The target was a ribosomal-protein-alanine N-acetyltransferase from Propionibacteriales: MVVLRPARLDDLAALRALETACFGRDAWSESALRDELAAVPGTRFVVVAVDRGQDEEVVGYASLFAVAETADVQRIAVRPDWRRRGVGRRLLRALLDEADLRGCREALLEVRADNAAAIAMYERAGFEAIARRPGYYRGEADALVLRLAPLHGSSG

The starting design was a 63-residue minibinder: MEEEEREREERERDFEEFERDLRDFARAFKEFRENGFDPRILSLLKYILFKIFVLFERFLRRR

Here is the predicted structure of the unmutated complex.
């Protein structure tokens, strides 16, 4: 049983562990994670997914950057042994709901072009590819730039 | 100590991202000038400018 809640500063160690498990050498530093948490609620929204089991273990997190009308889905990380259980989709929905509450009209993100599972999740949420950035990931993989607009479906 | 090395590597990755953003912006802008009013190219140009702005915010915070 997984619940979502706002991230807190005392989640920092768990977020570092998630970053290492999910991104290896591309993991964000402790300093960067602290800066993200300190920028909440100003330009940031950070949410964690917590297993309601013993010690309420953090099994995923996501970060949103929002300024004016635009939101950037900065990070969605789910612990590898918790993937394919809908955690990533729930985290994404929480970010998009928050972007809408803040008055953003669009959300954008970059994803590895070879990450079919993530792309499928984003497309299910309504994102569409608008561009490809060649060699974006260390020259080893392209990024797709995906966009969702409008966030509020009534103004189409 | 290990955390300081990770921070140094992170800054280098940010500089590399900035360089890529500049390169990709220039490429997209050239395509925009040559092909005109493609809304997808305009959306991409706007997004890359947004990413550059975010990178500058990070640079200023880390000083």
């Amino acid at each position: 049983m997984v619940v979502l809640r706002p991230a807190r500063l005392d989640d920092l160690a768990a977020l570092r562990a998630l970053e290492t498990a999910c991104f290896g050498r591309d993991a964000w530093s402790e300093s960067a994670l602290r800066d993200e948490l300190a920028a909440v609620p100003g330009t940031r929204f950070v949410v964690v997914a917590v297993d309601r089991g013993q010690d309420e273990e953090v099994v995923g997190y996501a970060s949103l950057f929002a300024v004016a009308e635009t939101a950037d889905v900065q990070r969605i990380a789910v612990r590898p042994d918790w993937r394919r259980r809908g955690v990533g989709r729930r985290l994404l929905r929480a970010l998009l709901d928050e972007a809408d509450l803040r008055g953003c009209r669009e959300a954008l993100l970059e994803v590895r072009a070879d990450n079919a599972a993530a792309i499928a999740m984003y497309e299910r949420a309504g994102f569409e590819a608008i561009a490809r950035r060649p060699g974006y990931y260390r020259g080893e993989a392209d990024a797709l730039v995906l966009r969702l607009a409008p966030l509020h479906g009534s103004s189409g | 100590m290990e955390e300081e090395e990770r921070e140094r590597e992170e800054r280098e990755r940010d500089f590399e991202e900035f360089e890529r953003d500049l390169r990709d912006f220039a490429r997209a802008f050239k395509e925009f000038r040559e092909n005109g009013f493609d809304p997808r190219i305009l959306s991409l140009l706007k997004y890359i400018l947004f990413k550059i702005f975010v990178l500058f915010e990070r640079f200023l915070r880390r000083r």

The binder's first helix made mostly polar contacts around target S29, R133 and Y136. Its second lay across target strands where hydrophobic F65, L108 and V145 mingled with acidic D72, E106 and E110.

Every structure and binding effect described here was predicted by computation, not measured. Each step mutated the baseline, the best binder so far, and mutations were carried forward only when the variant became the new baseline.

Step 1 was Y47F+F50M, both in the second helix. Y47 had hydrogen-bonded to target D72 and packed against D72, L108, E110 and V145, while F50 had touched target F65, T70 and D72. The variant was predicted to be strongly affinity-enhancing and became the baseline. F47 kept the packing and added target L109, and M50 exchanged target D72 for V67. Removing the hydroxyl may have made the ring easier to bury, and flexible methionine may have fitted better, but their contributions could not be separated.

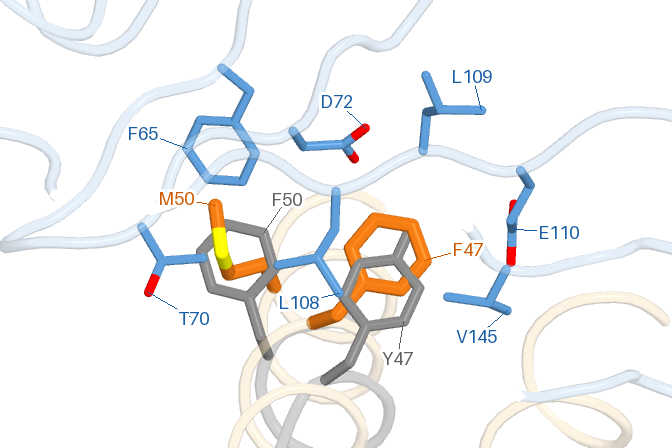
Y47F+F50M near target F65, D72 and L108, with old side chains gray, new ones orange and target residues blue. Each close-up shows one of several predicted models, with close polar atoms joined by dashes; the discussion ignores those that don't recur across predictions.

Step 2, F47R+M50I, replaced the ring lying against target L108 and V145 and the methionine touching target F65, V67 and T70. Following these mutations, the binder was expected to bind far less tightly. It could not be placed reliably on the target, possibly because a charge and a branched side chain fitted these packing sites poorly.

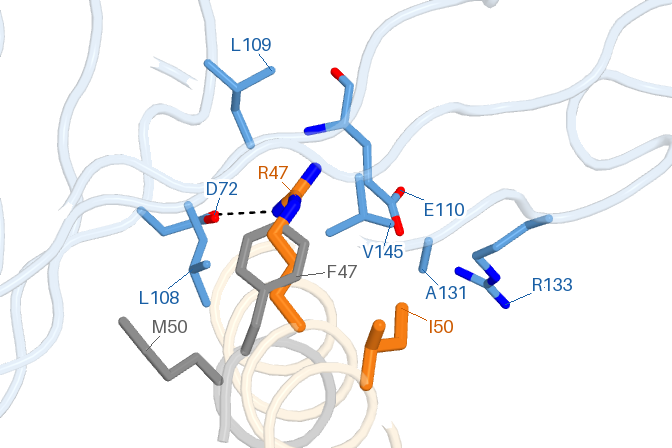
F47R+M50I with target D72, L108, E110 and V145.

Step 3 was K46R+F47Y. K46, in the second helix, had formed salt bridges with target E69 and E106 and a hydrogen bond with T70, while F47 had packed around target L108. The computed verdict was destabilizing for binding. R46 lost target E69, Y47 bonded to target D72, and binder M50 left target V67. The restored hydrogen bond may not have repaid the cost of stripping water from the hydroxyl, although the arginine could also have been responsible.

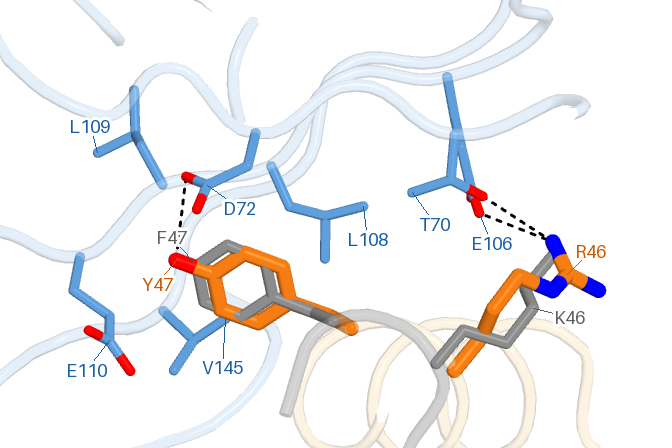
K46R+F47Y beside target T70, D72 and E106.

Step 4 was K51R+R61N. K51, in the second helix, had paired with target D72 and E110, and R61, in the terminal loop, with target D35. With these mutations, the modelled binder held the target more firmly and became the baseline. R51 kept both salt bridges, while N61 hydrogen-bonded to and packed against target D35. Arginine's broad charged group may have spanned the acids better, or the shorter asparagine may have seated the loop more closely.

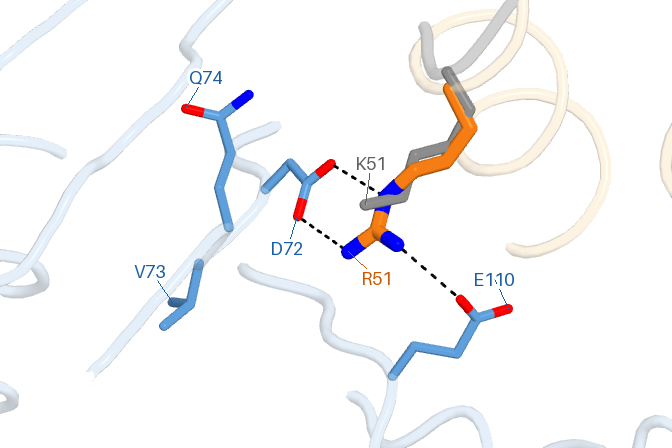
K51R beside target D72, Q74 and E110.

Step 5 was E3I+F47M. E3, early in the first helix, had paired with target R16 near the like-charged E30, and F47 had covered target D72, L108, L109, E110 and V145. For this variant, predicted affinity declined. I3 made no lasting contact, and M47 lost target D72 and L109, suggesting that a thin chain filled the site less fully than a ring.

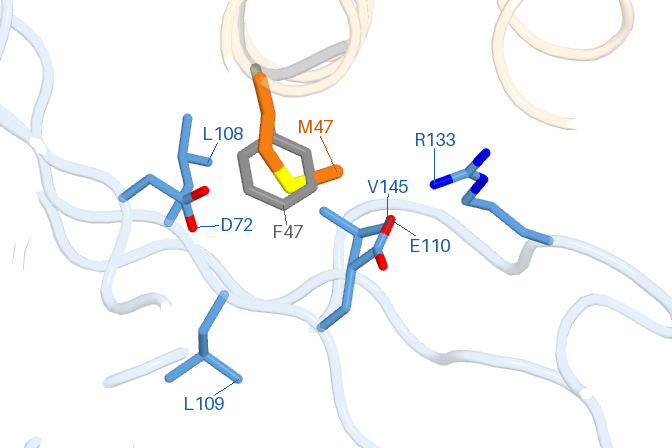
F47M among target D72, L108, L109 and V145.

Step 6 was R33I+F53Y. R33, in the first helix, had no regular partner, while F53, in the second, had rested on target F65. The mutations made computed binding essentially no different. I33 stayed clear of the target and Y53 kept the same partner, so both positions probably had room for the change.

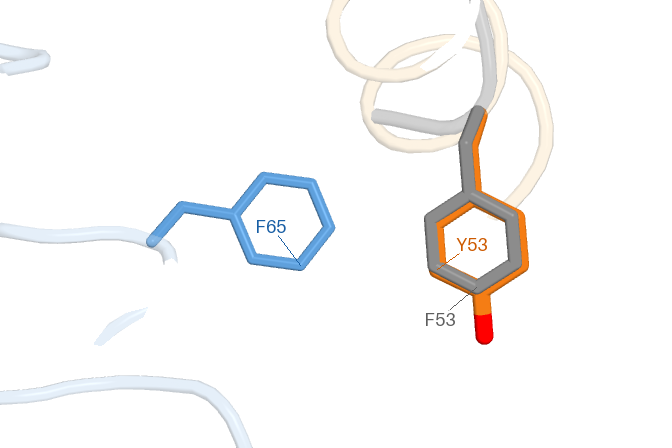
F53Y beside target F65.

Step 7 was E57A+N61A. E57, late in the second helix, had paired with target R44 near the like-charged E36, and N61 had bonded to target D35. The prediction classed this variant as affinity-lowering. Neither alanine kept a contact, suggesting that one or both polar side chains had helped secure this end of the binder.

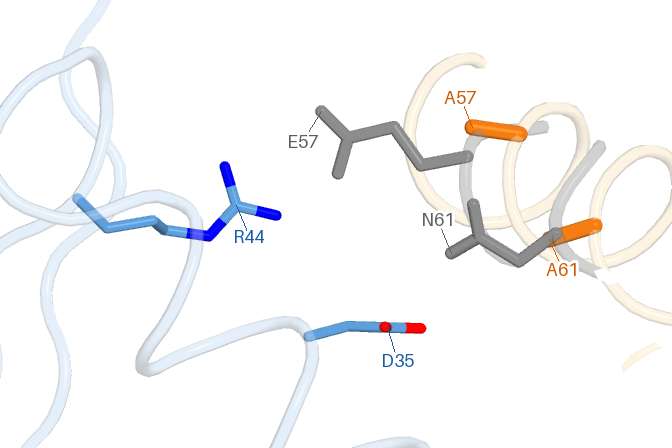
E57A+N61A with target D35 and R44.

Step 8, E17F+V54I, altered both helices. E17 had hydrogen-bonded to and packed against target Y136, and V54 had touched target F65. Following the change, the binder was expected to bind less tightly. Both new residues kept the packing, but the hydrogen bond disappeared, as did that between binder N61 and target D35. These losses, or isoleucine's extra bulk, may have been responsible.

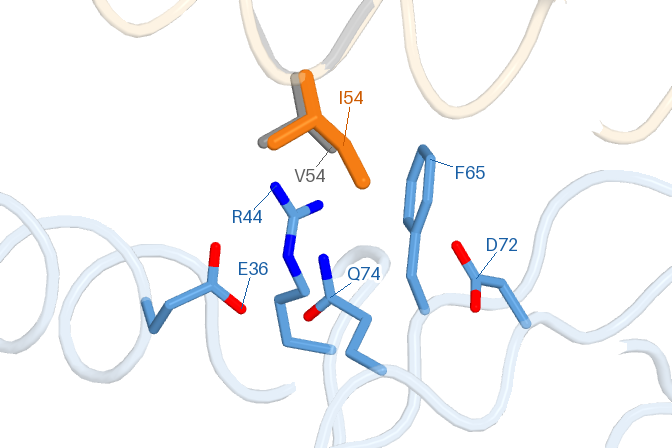
V54I near target R44, F65 and Q74.

Step 9 was K46R+F47H. K46 had engaged target T70 and E106, and F47 had occupied the patch around target L108 and V145. The modelled effect on binding was destabilizing. R46 kept only E106, and H47 hydrogen-bonded to target D72 and E110, while binder R51 lost its bridge to D72. Histidine may have competed with R51 for the acids while offering less hydrophobic surface.

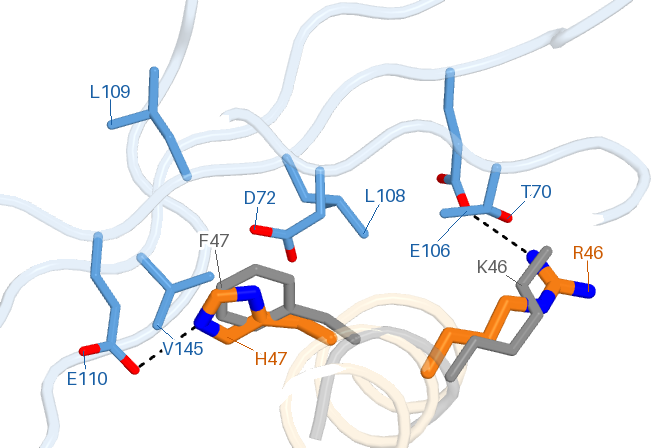
K46R+F47H with target D72, E106 and E110.

Step 10 was R27L+S43N. R27, in the first helix, had only grazed target R132 and P134. S43, in the second, had hydrogen-bonded to target E106 and R147 and touched L108. With these mutations, the binder was predicted to hold the target far less firmly. No dependable arrangement emerged. Asparagine may have been too large for serine's niche, though it was never tested alone.

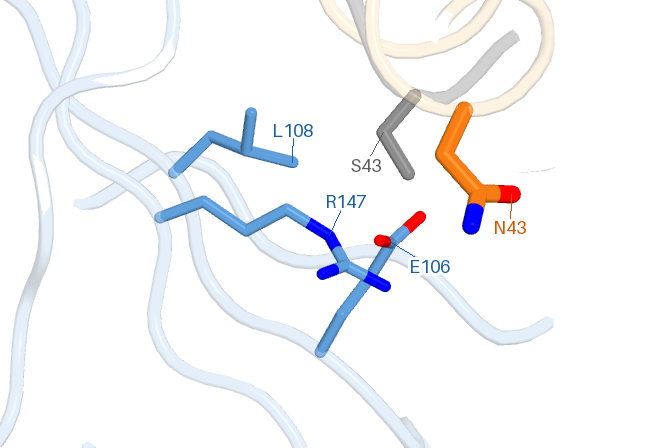
S43N laid onto the baseline's pose, with target E106, L108 and R147.

Step 11 was D21E+R40Y. D21, in the first helix, had paired with target R133. R40, in the second, had bonded to the backbone of target A129 and touched I130. For this variant, computed affinity fell. E21 kept its bridge and bonded to target Y136 but approached acidic E110, while binder E17 lost its bond to Y136. Y40 switched its hydrogen bond to target E128. Charge repulsion and rearranged bonds plausibly outweighed the gains.

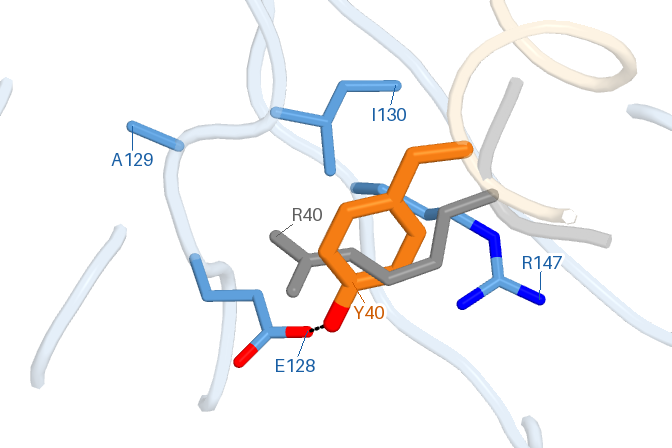
R40Y beside target E128, A129 and I130.

Step 12 was R27H+E57D. R27 had brushed target R132 and P134, and E57 had formed a salt bridge with target R44. The pair made predicted binding weaker. Neither replacement held a contact, and binder F53 left target F65. Aspartate, one methylene shorter than glutamate, probably could not reach target R44.

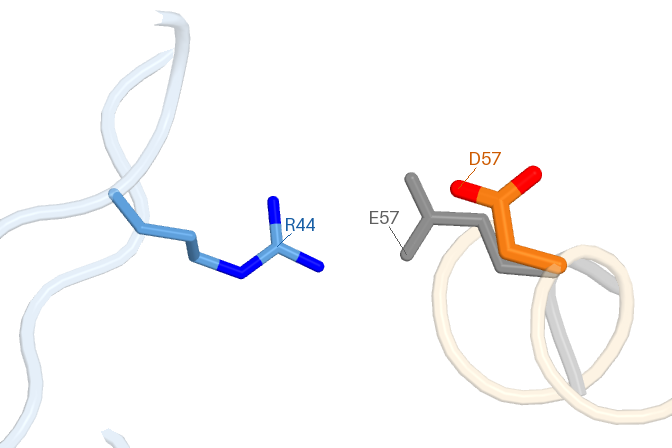
E57D with target R44.

Step 13, R51M+E57D, replaced the arginine bridging target D72 and E110 and the glutamate paired with target R44. The variant was predicted to be severely affinity-lowering, and its position on the target was uncertain. The loss exceeded that in step 12, which shared E57D, suggesting that the two target acids needed a positive partner.

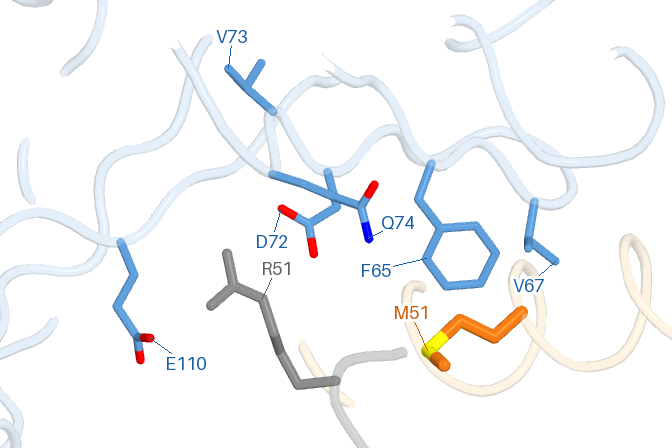
R51M laid onto the baseline's pose, with target F65, D72 and E110.

Step 14 was K46A+E57D. K46 had bonded to target T70 and paired with E106, while E57 had reached target R44. After these mutations, the binder was expected to bind much less tightly. Neither new residue engaged the target steadily, and binder R20 and R40 lost their bonds to its backbone. Comparison with step 12 pointed to the lysine as another anchor.

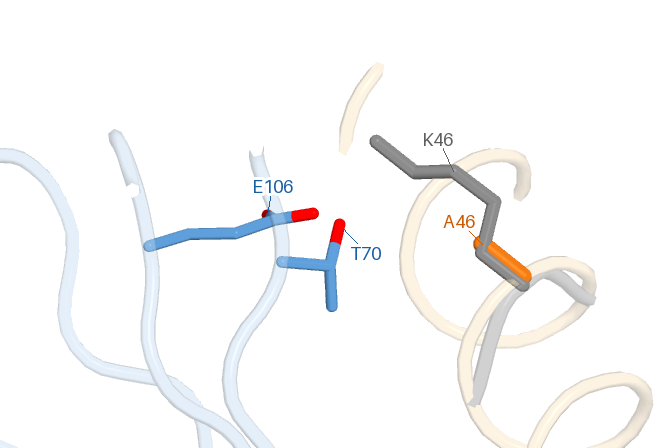
K46A near target T70 and E106.

Step 15 was E3T+E10D, both in the first helix. E3 had paired with target R16, and E10 had hydrogen-bonded to the backbone and side chain of target S29. The computed verdict was roughly neutral for binding. T3 lost contact, and D10 merely packed against S29. The lost interactions probably contributed little, perhaps because water could replace them.

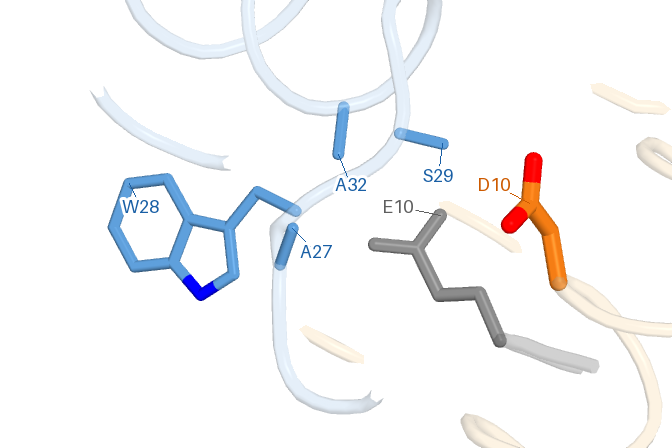
E10D near target W28, S29 and A32.

Step 16 was E10L+D24Y, again in the first helix. E10 had bonded to target S29, and D24 had paired with and packed against target R133. With these mutations, the modelled binder held the target about as firmly. L10 and Y24 packed against the same partners without the polar bonds, suggesting that packing sufficed here.

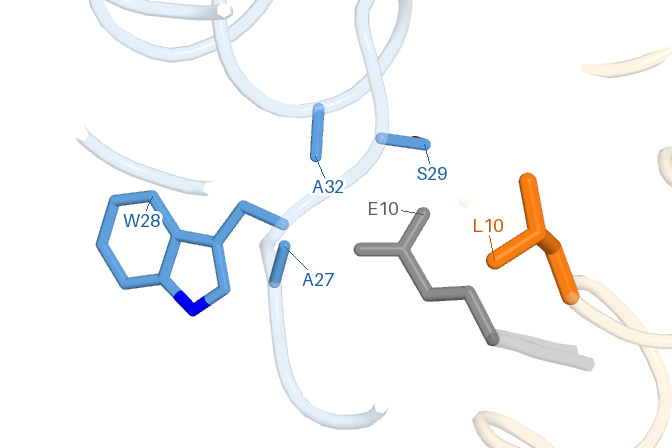
E10L near target A27, W28 and S29.

Step 17 was F47M+R51L. F47 had packed across the patch around target L108, and R51 had bridged target D72 and E110. For this variant, predicted affinity dropped sharply, and no trustworthy complex was obtained. Removing ring and charge together probably undermined the center of the interface.

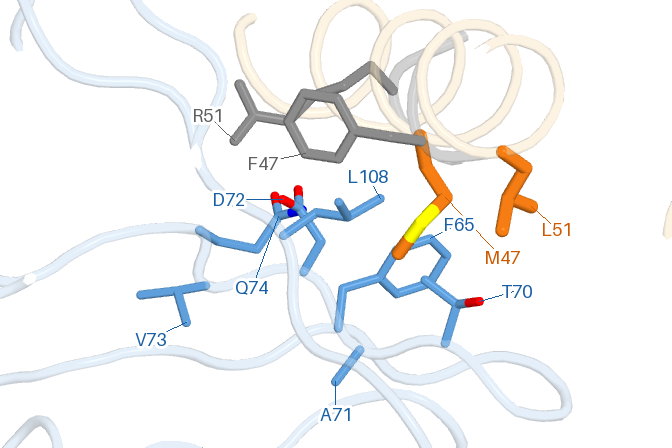
F47M+R51L laid onto the baseline's pose, with target F65, D72 and L108.

The best design came from step 4, carried Y47F+F50M+K51R+R61N and was predicted to bind far better than the start: MEEEEREREERERDFEEFERDLRDFARAFKEFRENGFDPRILSLLKFILMRIFVLFERFLNRR

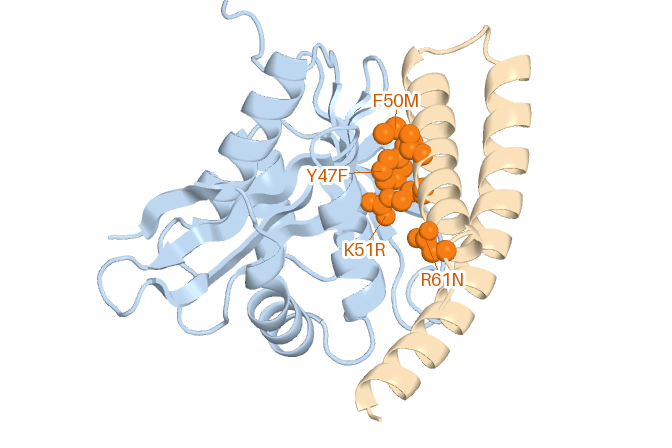
The final complex, with the target pale blue, the binder pale orange and the Y47F+F50M+K51R+R61N side chains as orange spheres.

Because mutations came in pairs, preferences at single positions remained inferences. The predictions favored a second helix combining hydrophobic packing with positive charge: phenylalanine at 47 against target L108 and V145, methionine at 50 against target F65 and V67, lysine at 46 for target E106, and arginine at 51 for target D72 and E110. Around this center they favored a small serine at 43, a glutamate at 57 long enough to reach target R44, and asparagine at 61 beside target D35. They also favored retaining binder E17, D21 and R40, whereas positions 3, 10, 24, 33 and 53 tolerated some substitution.

The predictions argued against polar or non-aromatic residues at binder position 47, removing the charge at 46 or 51, enlarging 43 and shortening 57. Side chains that suited the local shape and charge appeared to matter more than extra hydrogen bonds.